Researcher: The target is a bacterial (2Fe-2S)-binding protein: MSETKMTEAPQRTDVKVDIDRAMAHETHSLRSGLGLMALQRKTELIEYDCKEADCGICLFRVISGEENLSPVTKKEADFLQAMRCDPNERLACQCRVFGDVKIRIEGDPED

The starting minibinder is: SYSRAEKRAIVRELGRKLYAEMVANGESEMEAYMKVWKEFEAQVGGVSIETFNKLYDDVMLEEAEEEQ

The predicted pose of the binder on its target:
């Protein structure tokens, strides 16, 4: 029986990113495997500055779906440890999303 | 020693190869991503994961457009 040589490149599915900040609640669709920064033009709830795990502006808390985020990077781990962040906090500039996730961001965008 | 265009081509080739292996072997997408990064770093060297990630996003979005 001959096997077809059709490479069935996986058709990537979208995943849902729920974002809570202050009184705002947004649900966004993100193609699986992309970084959270891909939502940068679709929401103002996640703020960025350095994008190199150095400033902490993009800090967020994982509410659910922690297993769906890429592993903590070395620079991210160094930052989170130095700033004594909580165990469920990550830097959005360092995260890729491979499944549904819910996150919370401290502080009001007006602050 | 690698130009931006050469790095992009390397990411594209590794992505195609390692995602096909993911499908064939039943691996997760996260495992495939990590393999692409590891092989890219080994071949190119001297590139931060942040720079790699920008190339990766660009390639993956470009590949998605070509499928349409």
């Amino acid at each position: 029986m001959s096997e077809t040589k059709m490479t069935e490149a996986p058709q990537r599915t979208d995943v849902k990113v729920d974002i809570d900040r202050a009184m705002a609640h947004e649900t966004h669709s993100l193609r699986s495997g992309l970084g959270l920064m891909a939502l940068q033009r679709k929401t103002e709830l996640i703020e960025y500055d350095c994008k190199e795990a150095d400033c902490g502006i993009c800090l967020f808390r994982v509410i659910s779906g922690e297993e769906n985020l890429s592993p903590v990077t070395k620079k991210e781990a160094d930052f989170l440890q130095a700033m004594r962040c909580d165990p469920n906090e990550r830097l959005a500039c360092q995260c890729r999303v491979f499944g549904d996730v819910k996150i919370r961001i401290e502080g009001d965008p007006e602050d | 020693s690698y130009s931006r265009a050469e790095k992009r081509a390397i990411v594209r080739e590794l992505g195609r190869k390692l995602y096909a292996e993911m499908v064939a072997n039943g691996e997760s997408e996260m495992e495939a991503y990590m393999k692409v990064w590891k092989e890219f770093e080994a071949q190119v060297g001297g590139v931060s994961i942040e720079t790699f990630n920008k190339l990766y996003d660009d390639v993956m979005l470009e590949e998605a457009e070509e499928e349409q």

Modeller: All structures and binding outcomes here are computed predictions, not laboratory measurements.

Researcher: Binder K54, in helix 3, has no steady target contact. Should K54E go into affinity maturation?

Modeller: Yes; it is predicted to boost binding and becomes the template, the design we mutate next. E54 makes no steady contact either, but binder E50 gains a salt bridge to target K75. Removing the nearby lysine may free E50 to pair across the interface.

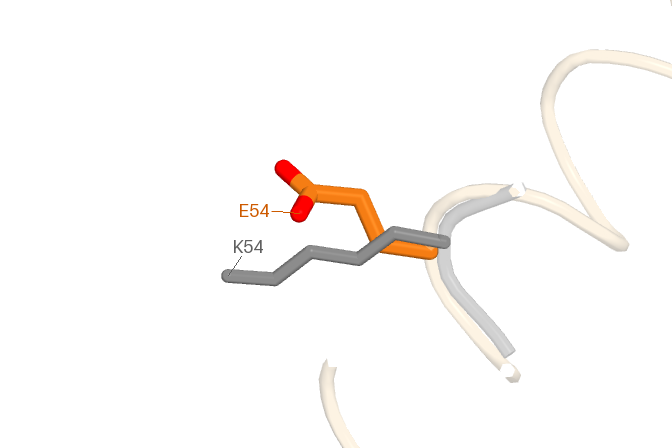
K54E, with the old side chain gray and the new one orange; target residues, blue in close-ups, are too distant to appear. The close-ups each come from a single predicted structure, whose polar contacts are dashed; a bond that most other predictions lack is treated as absent in the text.

Researcher: Binder A64, in helix 3, only grazes target R31. How does A64W change affinity?

Modeller: It raises predicted affinity and joins K54E in the template. The tryptophan hydrogen-bonds to target D14 and lies against D14, S29, L30, R31 and L34. Its broad ring probably covers surface that alanine cannot reach, outweighing some lost helix 2 contacts.

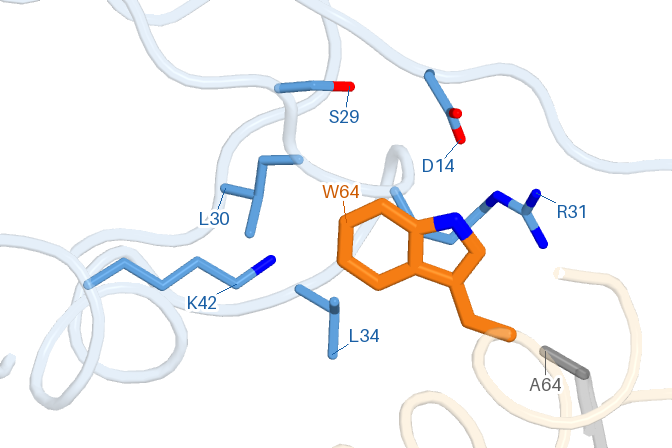
A64W beside target D14, S29, L30, R31 and L34.

Researcher: Binder D57, in helix 3, touches target L34, hydrogen-bonds to the G35 backbone and forms a salt bridge with R96. With D57Y alone, would binding stay the same?

Modeller: No, predicted binding falls sharply. The variant cannot be placed reliably on the target, so its contacts are unknown. Presumably a bulky, neutral ring cannot replace the compact carboxylate.

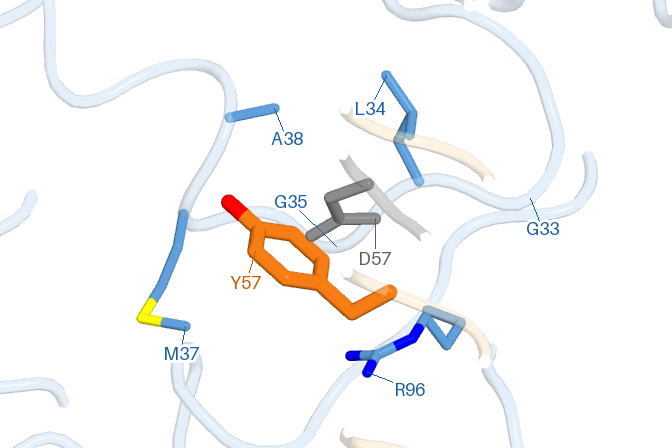
D57Y beside target L34, G35 and R96.

Researcher: Binder Y33, in helix 2, rests against target R96 and F98. Tell me what Y33F does to affinity.

Modeller: It lowers modelled affinity. The ring keeps target R96 but loses F98, and binder D57 loses its backbone hydrogen bond. The hydroxyl may help position this patch, though it shows no hydrogen bond to the target.

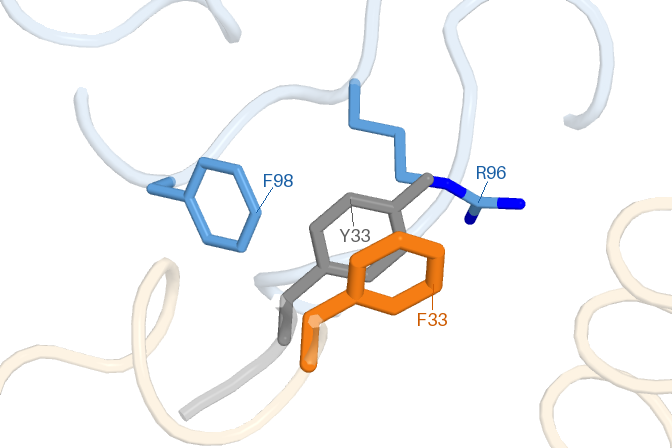
Y33F beside target R96 and F98.

Researcher: Binder L61, in helix 3, sits against target L34. Should L61Q go forward?

Modeller: No; it is predicted to undermine binding severely. Glutamine merely brushes target R31, the binder shifts, and binder Y19 leaves target P10 and R12. The hydrophobic pairing of leucines probably keeps the binder aligned.

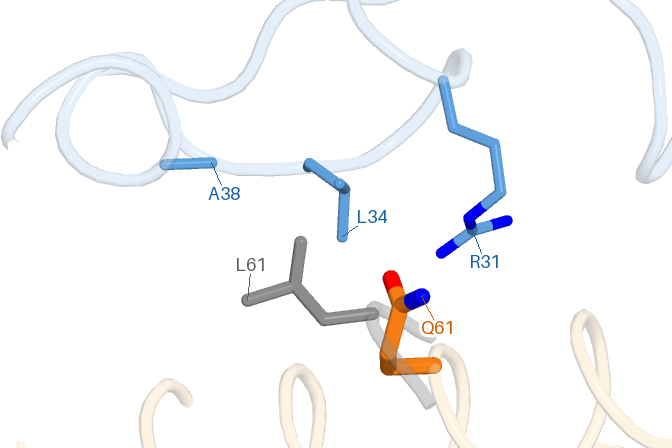
L61Q near target R31, L34 and A38.

Researcher: Binder E29, in helix 2, hydrogen-bonds to target S32 and touches F98. How does E29I change affinity?

Modeller: It greatly lowers predicted affinity. Isoleucine touches both residues, but its side chain cannot hydrogen-bond, suggesting that packing alone is insufficient here.

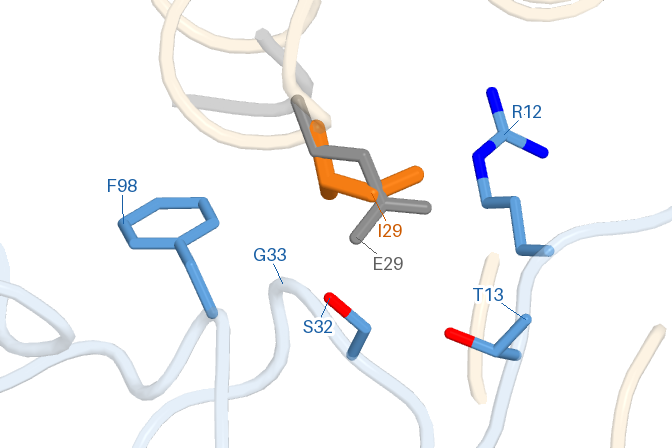
E29I near target R12, S32 and F98.

Researcher: Binder A20, in helix 1, has no steady contact, while Y56, in helix 3, skims target R12, G33 and R96. With A20F+Y56W, would binding stay the same?

Modeller: No, it is expected to drop steeply. F20 finds no lasting partner, W56 skims target G33 and R96, and the binder shifts, losing its Y19 contacts. Added bulk may be responsible, but neither mutation can be singled out.

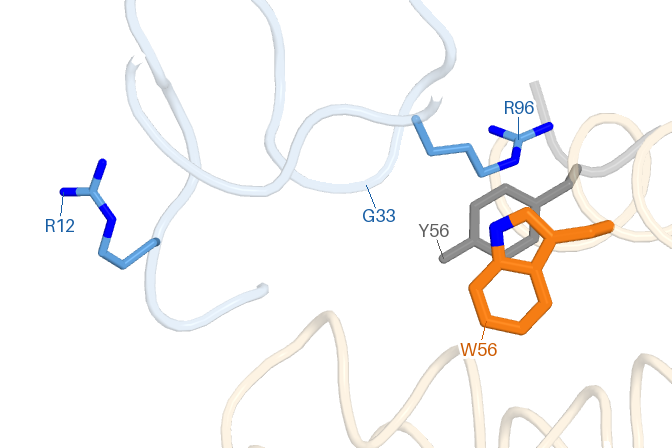
Y56W near target R12, G33 and R96.

Researcher: Returning to binder A20 and to E29, the partner of target S32 and F98, tell me what A20P+E29S does to affinity.

Modeller: It lowers computed affinity drastically. Serine still hydrogen-bonds to target S32 but loses F98, and the binder moves. Proline may distort helix 1, and serine lacks glutamate's reach and charge; either could contribute.

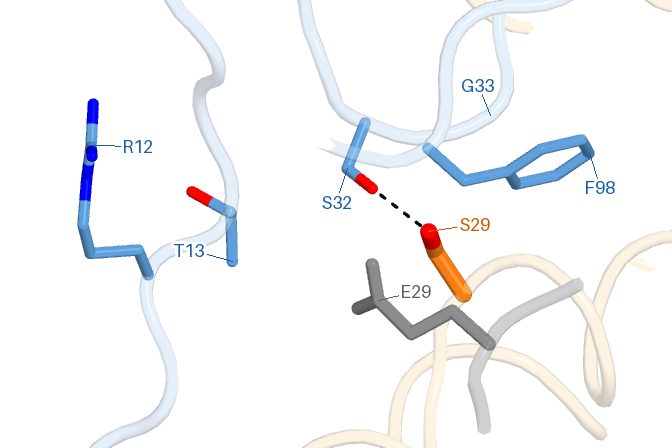
E29S near target R12, S32 and F98.

Researcher: Binder E67, near the end of helix 3, forms a salt bridge with target R31. Should E67L go forward?

Modeller: No; predicted binding is far weaker. Leucine makes no steady contact, and binder W64 loses target D14. The charge pair probably secures this end of the helix and helps seat the tryptophan.

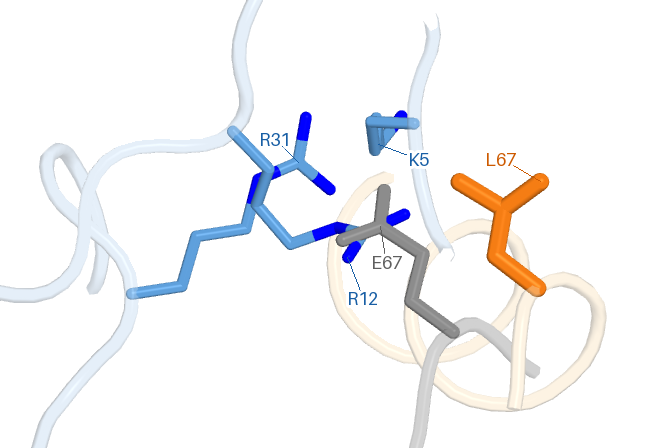
E67L near target K5, R12 and R31.

Researcher: Binder Y19, in helix 1, contacts target P10 and R12; binder M30, in helix 2, contacts target S70, P71 and F98. How does Y19V+M30Q change affinity?

Modeller: It is predicted to lower it greatly. Of those target partners, valine keeps only P10 and glutamine only F98. A smaller side chain and a more polar one plausibly weaken packing, though their effects cannot be separated.

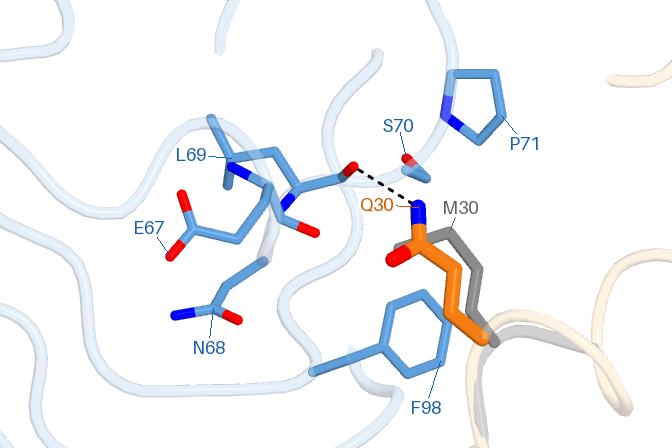
M30Q near target S70, P71 and F98.

Researcher: If L61T alone replaced the binder leucine that meets target L34, would binding stay the same?

Modeller: No, modelled binding decreases. Threonine only grazes target L34 and A38. As with glutamine, a polar replacement seems unable to reproduce leucine's hydrophobic fit.

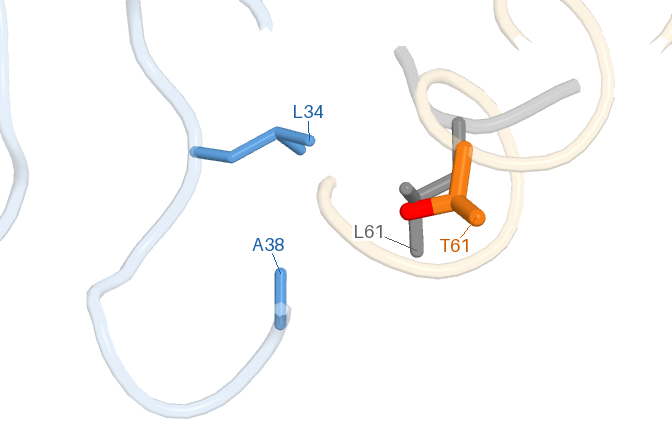
L61T near target L34 and A38.

Researcher: Binder D57 engages target L34, G35 and R96. Tell me what D57W does to affinity.

Modeller: It sharply lowers predicted affinity, and no reliable bound arrangement emerges. Together with tyrosine, this suggests that the site suits a small acidic group and cannot accommodate large rings.

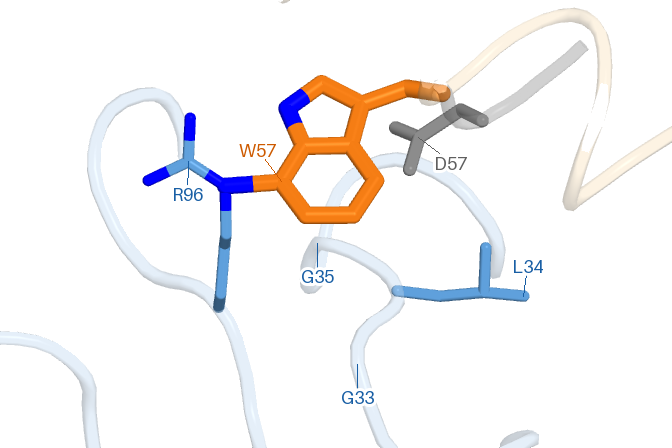
D57W beside target G33, L34, G35 and R96.

Researcher: Binder N53, in helix 3, lies against target R96 and hydrogen-bonds to it. Should N53F go into affinity maturation?

Modeller: It is optional; predicted binding is about the same, and the template keeps N53. Phenylalanine meets target Q94 instead. Helix 2 gains contacts while binder W64 loses some, so the changes may cancel.

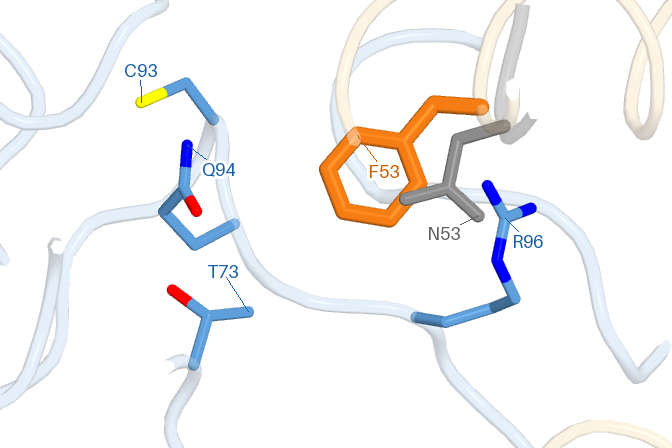
N53F near target Q94 and R96.

Researcher: Binder Y56 lightly touches target R12, G33 and R96. How does Y56F change affinity?

Modeller: It lowers computed affinity. Phenylalanine still brushes target G33 and R96, but not R12. The hydroxyl may suit these polar surroundings, though such faint contacts explain little.

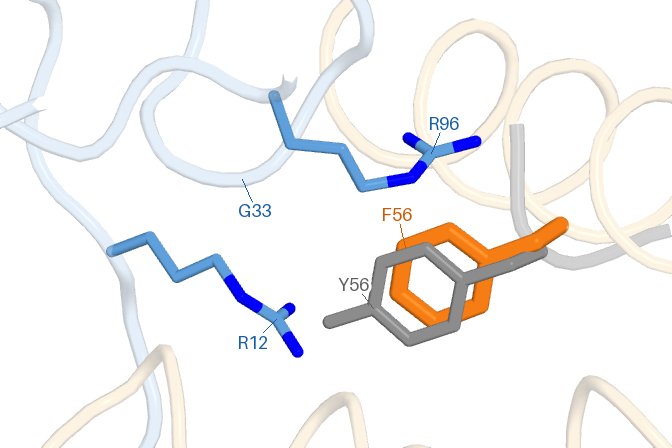
Y56F near target R12, G33 and R96.

Researcher: Binder G15, in helix 1, grazes target R12, and binder E29 meets target S32 and F98. With G15M+E29Q, would binding stay the same?

Modeller: No, it is expected to decrease. Methionine has no steady contact, while glutamine keeps both partners and hydrogen-bonds to target S32, including its backbone. Binder Y19 and M60 lose target R12. Either the added bulk or the lost charge could disturb that arginine.

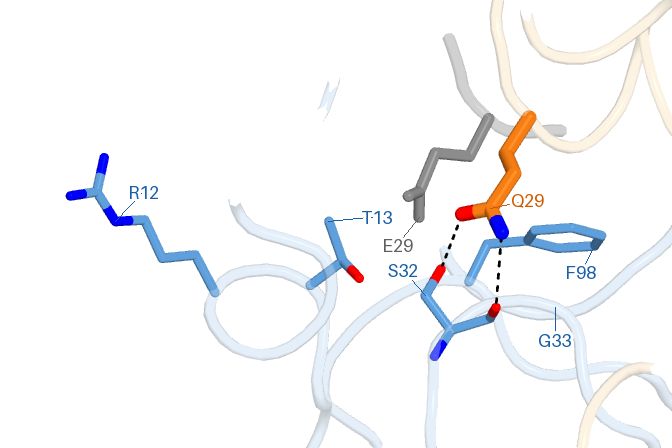
E29Q near target R12, S32 and F98.

Researcher: Back at binder N53, which hydrogen-bonds to target R96 and rests against it, tell me what N53S does to affinity.

Modeller: It lowers predicted affinity. Serine has a backbone hydrogen bond with target R96 but loses the packing, and binder W64 loses its hydrogen bond to target D14. Since phenylalanine is tolerated, serine may simply offer too little surface.

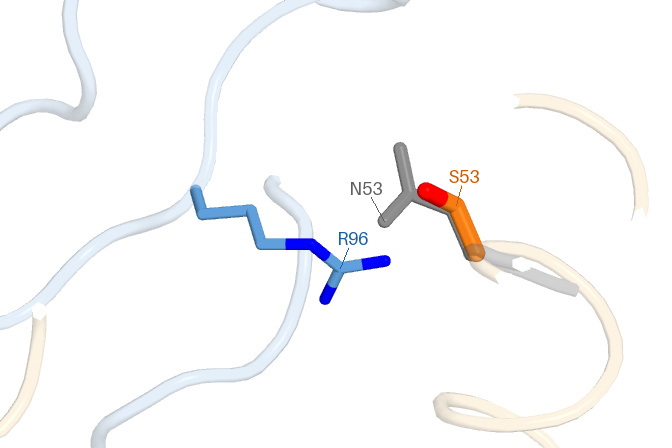
N53S beside target R96.

Researcher: Binder E50, in helix 3, forms a salt bridge with target K75. Should E50V go forward?

Modeller: No; it is predicted to weaken binding. Valine lies against target E52 instead, probably a poor exchange for a pair of opposite charges.

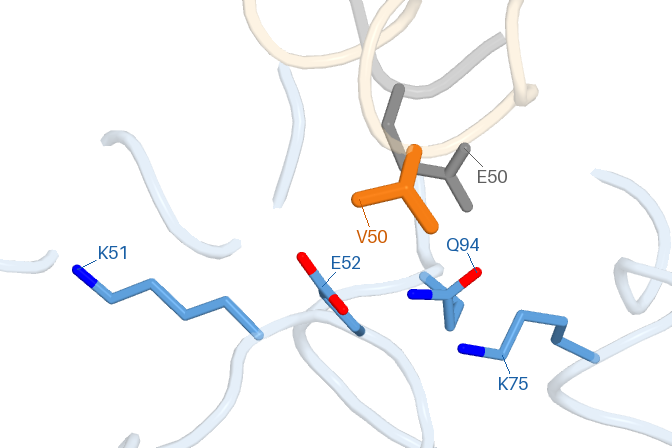
E50V near target E52 and K75.

Researcher: E29K reverses the charge of the binder residue contacting target S32 and F98. How does it change affinity?

Modeller: Modelled affinity falls steeply. Lysine touches target S32 without hydrogen-bonding, loses F98, and the binder shifts. Repulsion from nearby target R12 may add to the cost.

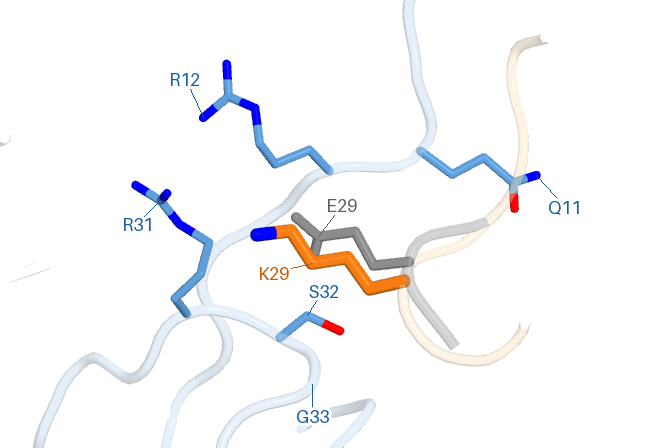
E29K near target R12, R31 and S32, with the template superimposed on the variant.

Researcher: Binder Y19 contacts target P10 and R12; binder M60, in helix 3, contacts target R12, G33 and L34. With Y19F+M60L, would binding stay the same?

Modeller: No, predicted binding increases, and both mutations enter the template. Phenylalanine keeps its partners and adds target Q11, while leucine retains methionine's contacts. The pair may fit more snugly, but neither can be credited alone.

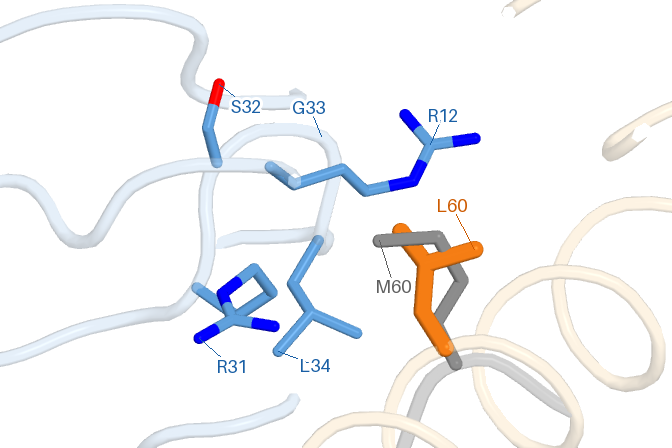
M60L beside target R12, G33 and L34.

Researcher: Which design is best overall?

Modeller: K54E+A64W+Y19F+M60L has a confidently modelled interface and is predicted to bind far better than the start: SYSRAEKRAIVRELGRKLFAEMVANGESEMEAYMKVWKEFEAQVGGVSIETFNELYDDVLLEEWEEEQ

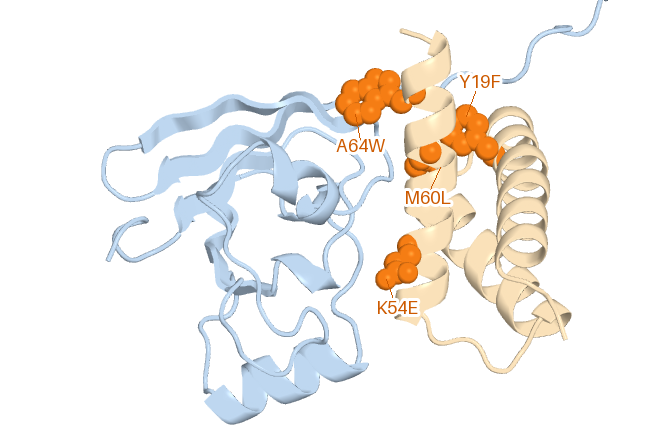
The final complex, with the target pale blue, the binder pale orange and the mutated side chains as orange spheres.

Researcher: What does this target want from a binder?

Modeller: The predictions favor acidic side chains facing its basic residues: binder D57 with target R96 and the G35 backbone, binder E67 with target R31, and binder E50 with target K75. Binder E29 hydrogen-bonds to target S32 and, in the final design, also pairs with target R12. Glutamate is preferred to lysine at binder position 54, apparently indirectly.

They also favor well-fitted hydrophobic groups: tryptophan at binder position 64 over the target's strands, leucine at 61 against target L34, and the binder's F19 and L60 together around target R12. Binder M30 and Y33 cover target F98, and tyrosine is preferred to phenylalanine at binder positions 33 and 56.

On the binder, the predictions argue against large rings at 57, isoleucine or lysine at 29, polar replacements at 61, serine at 53, and hydrophobic substitutes for the glutamates at 50 and 67.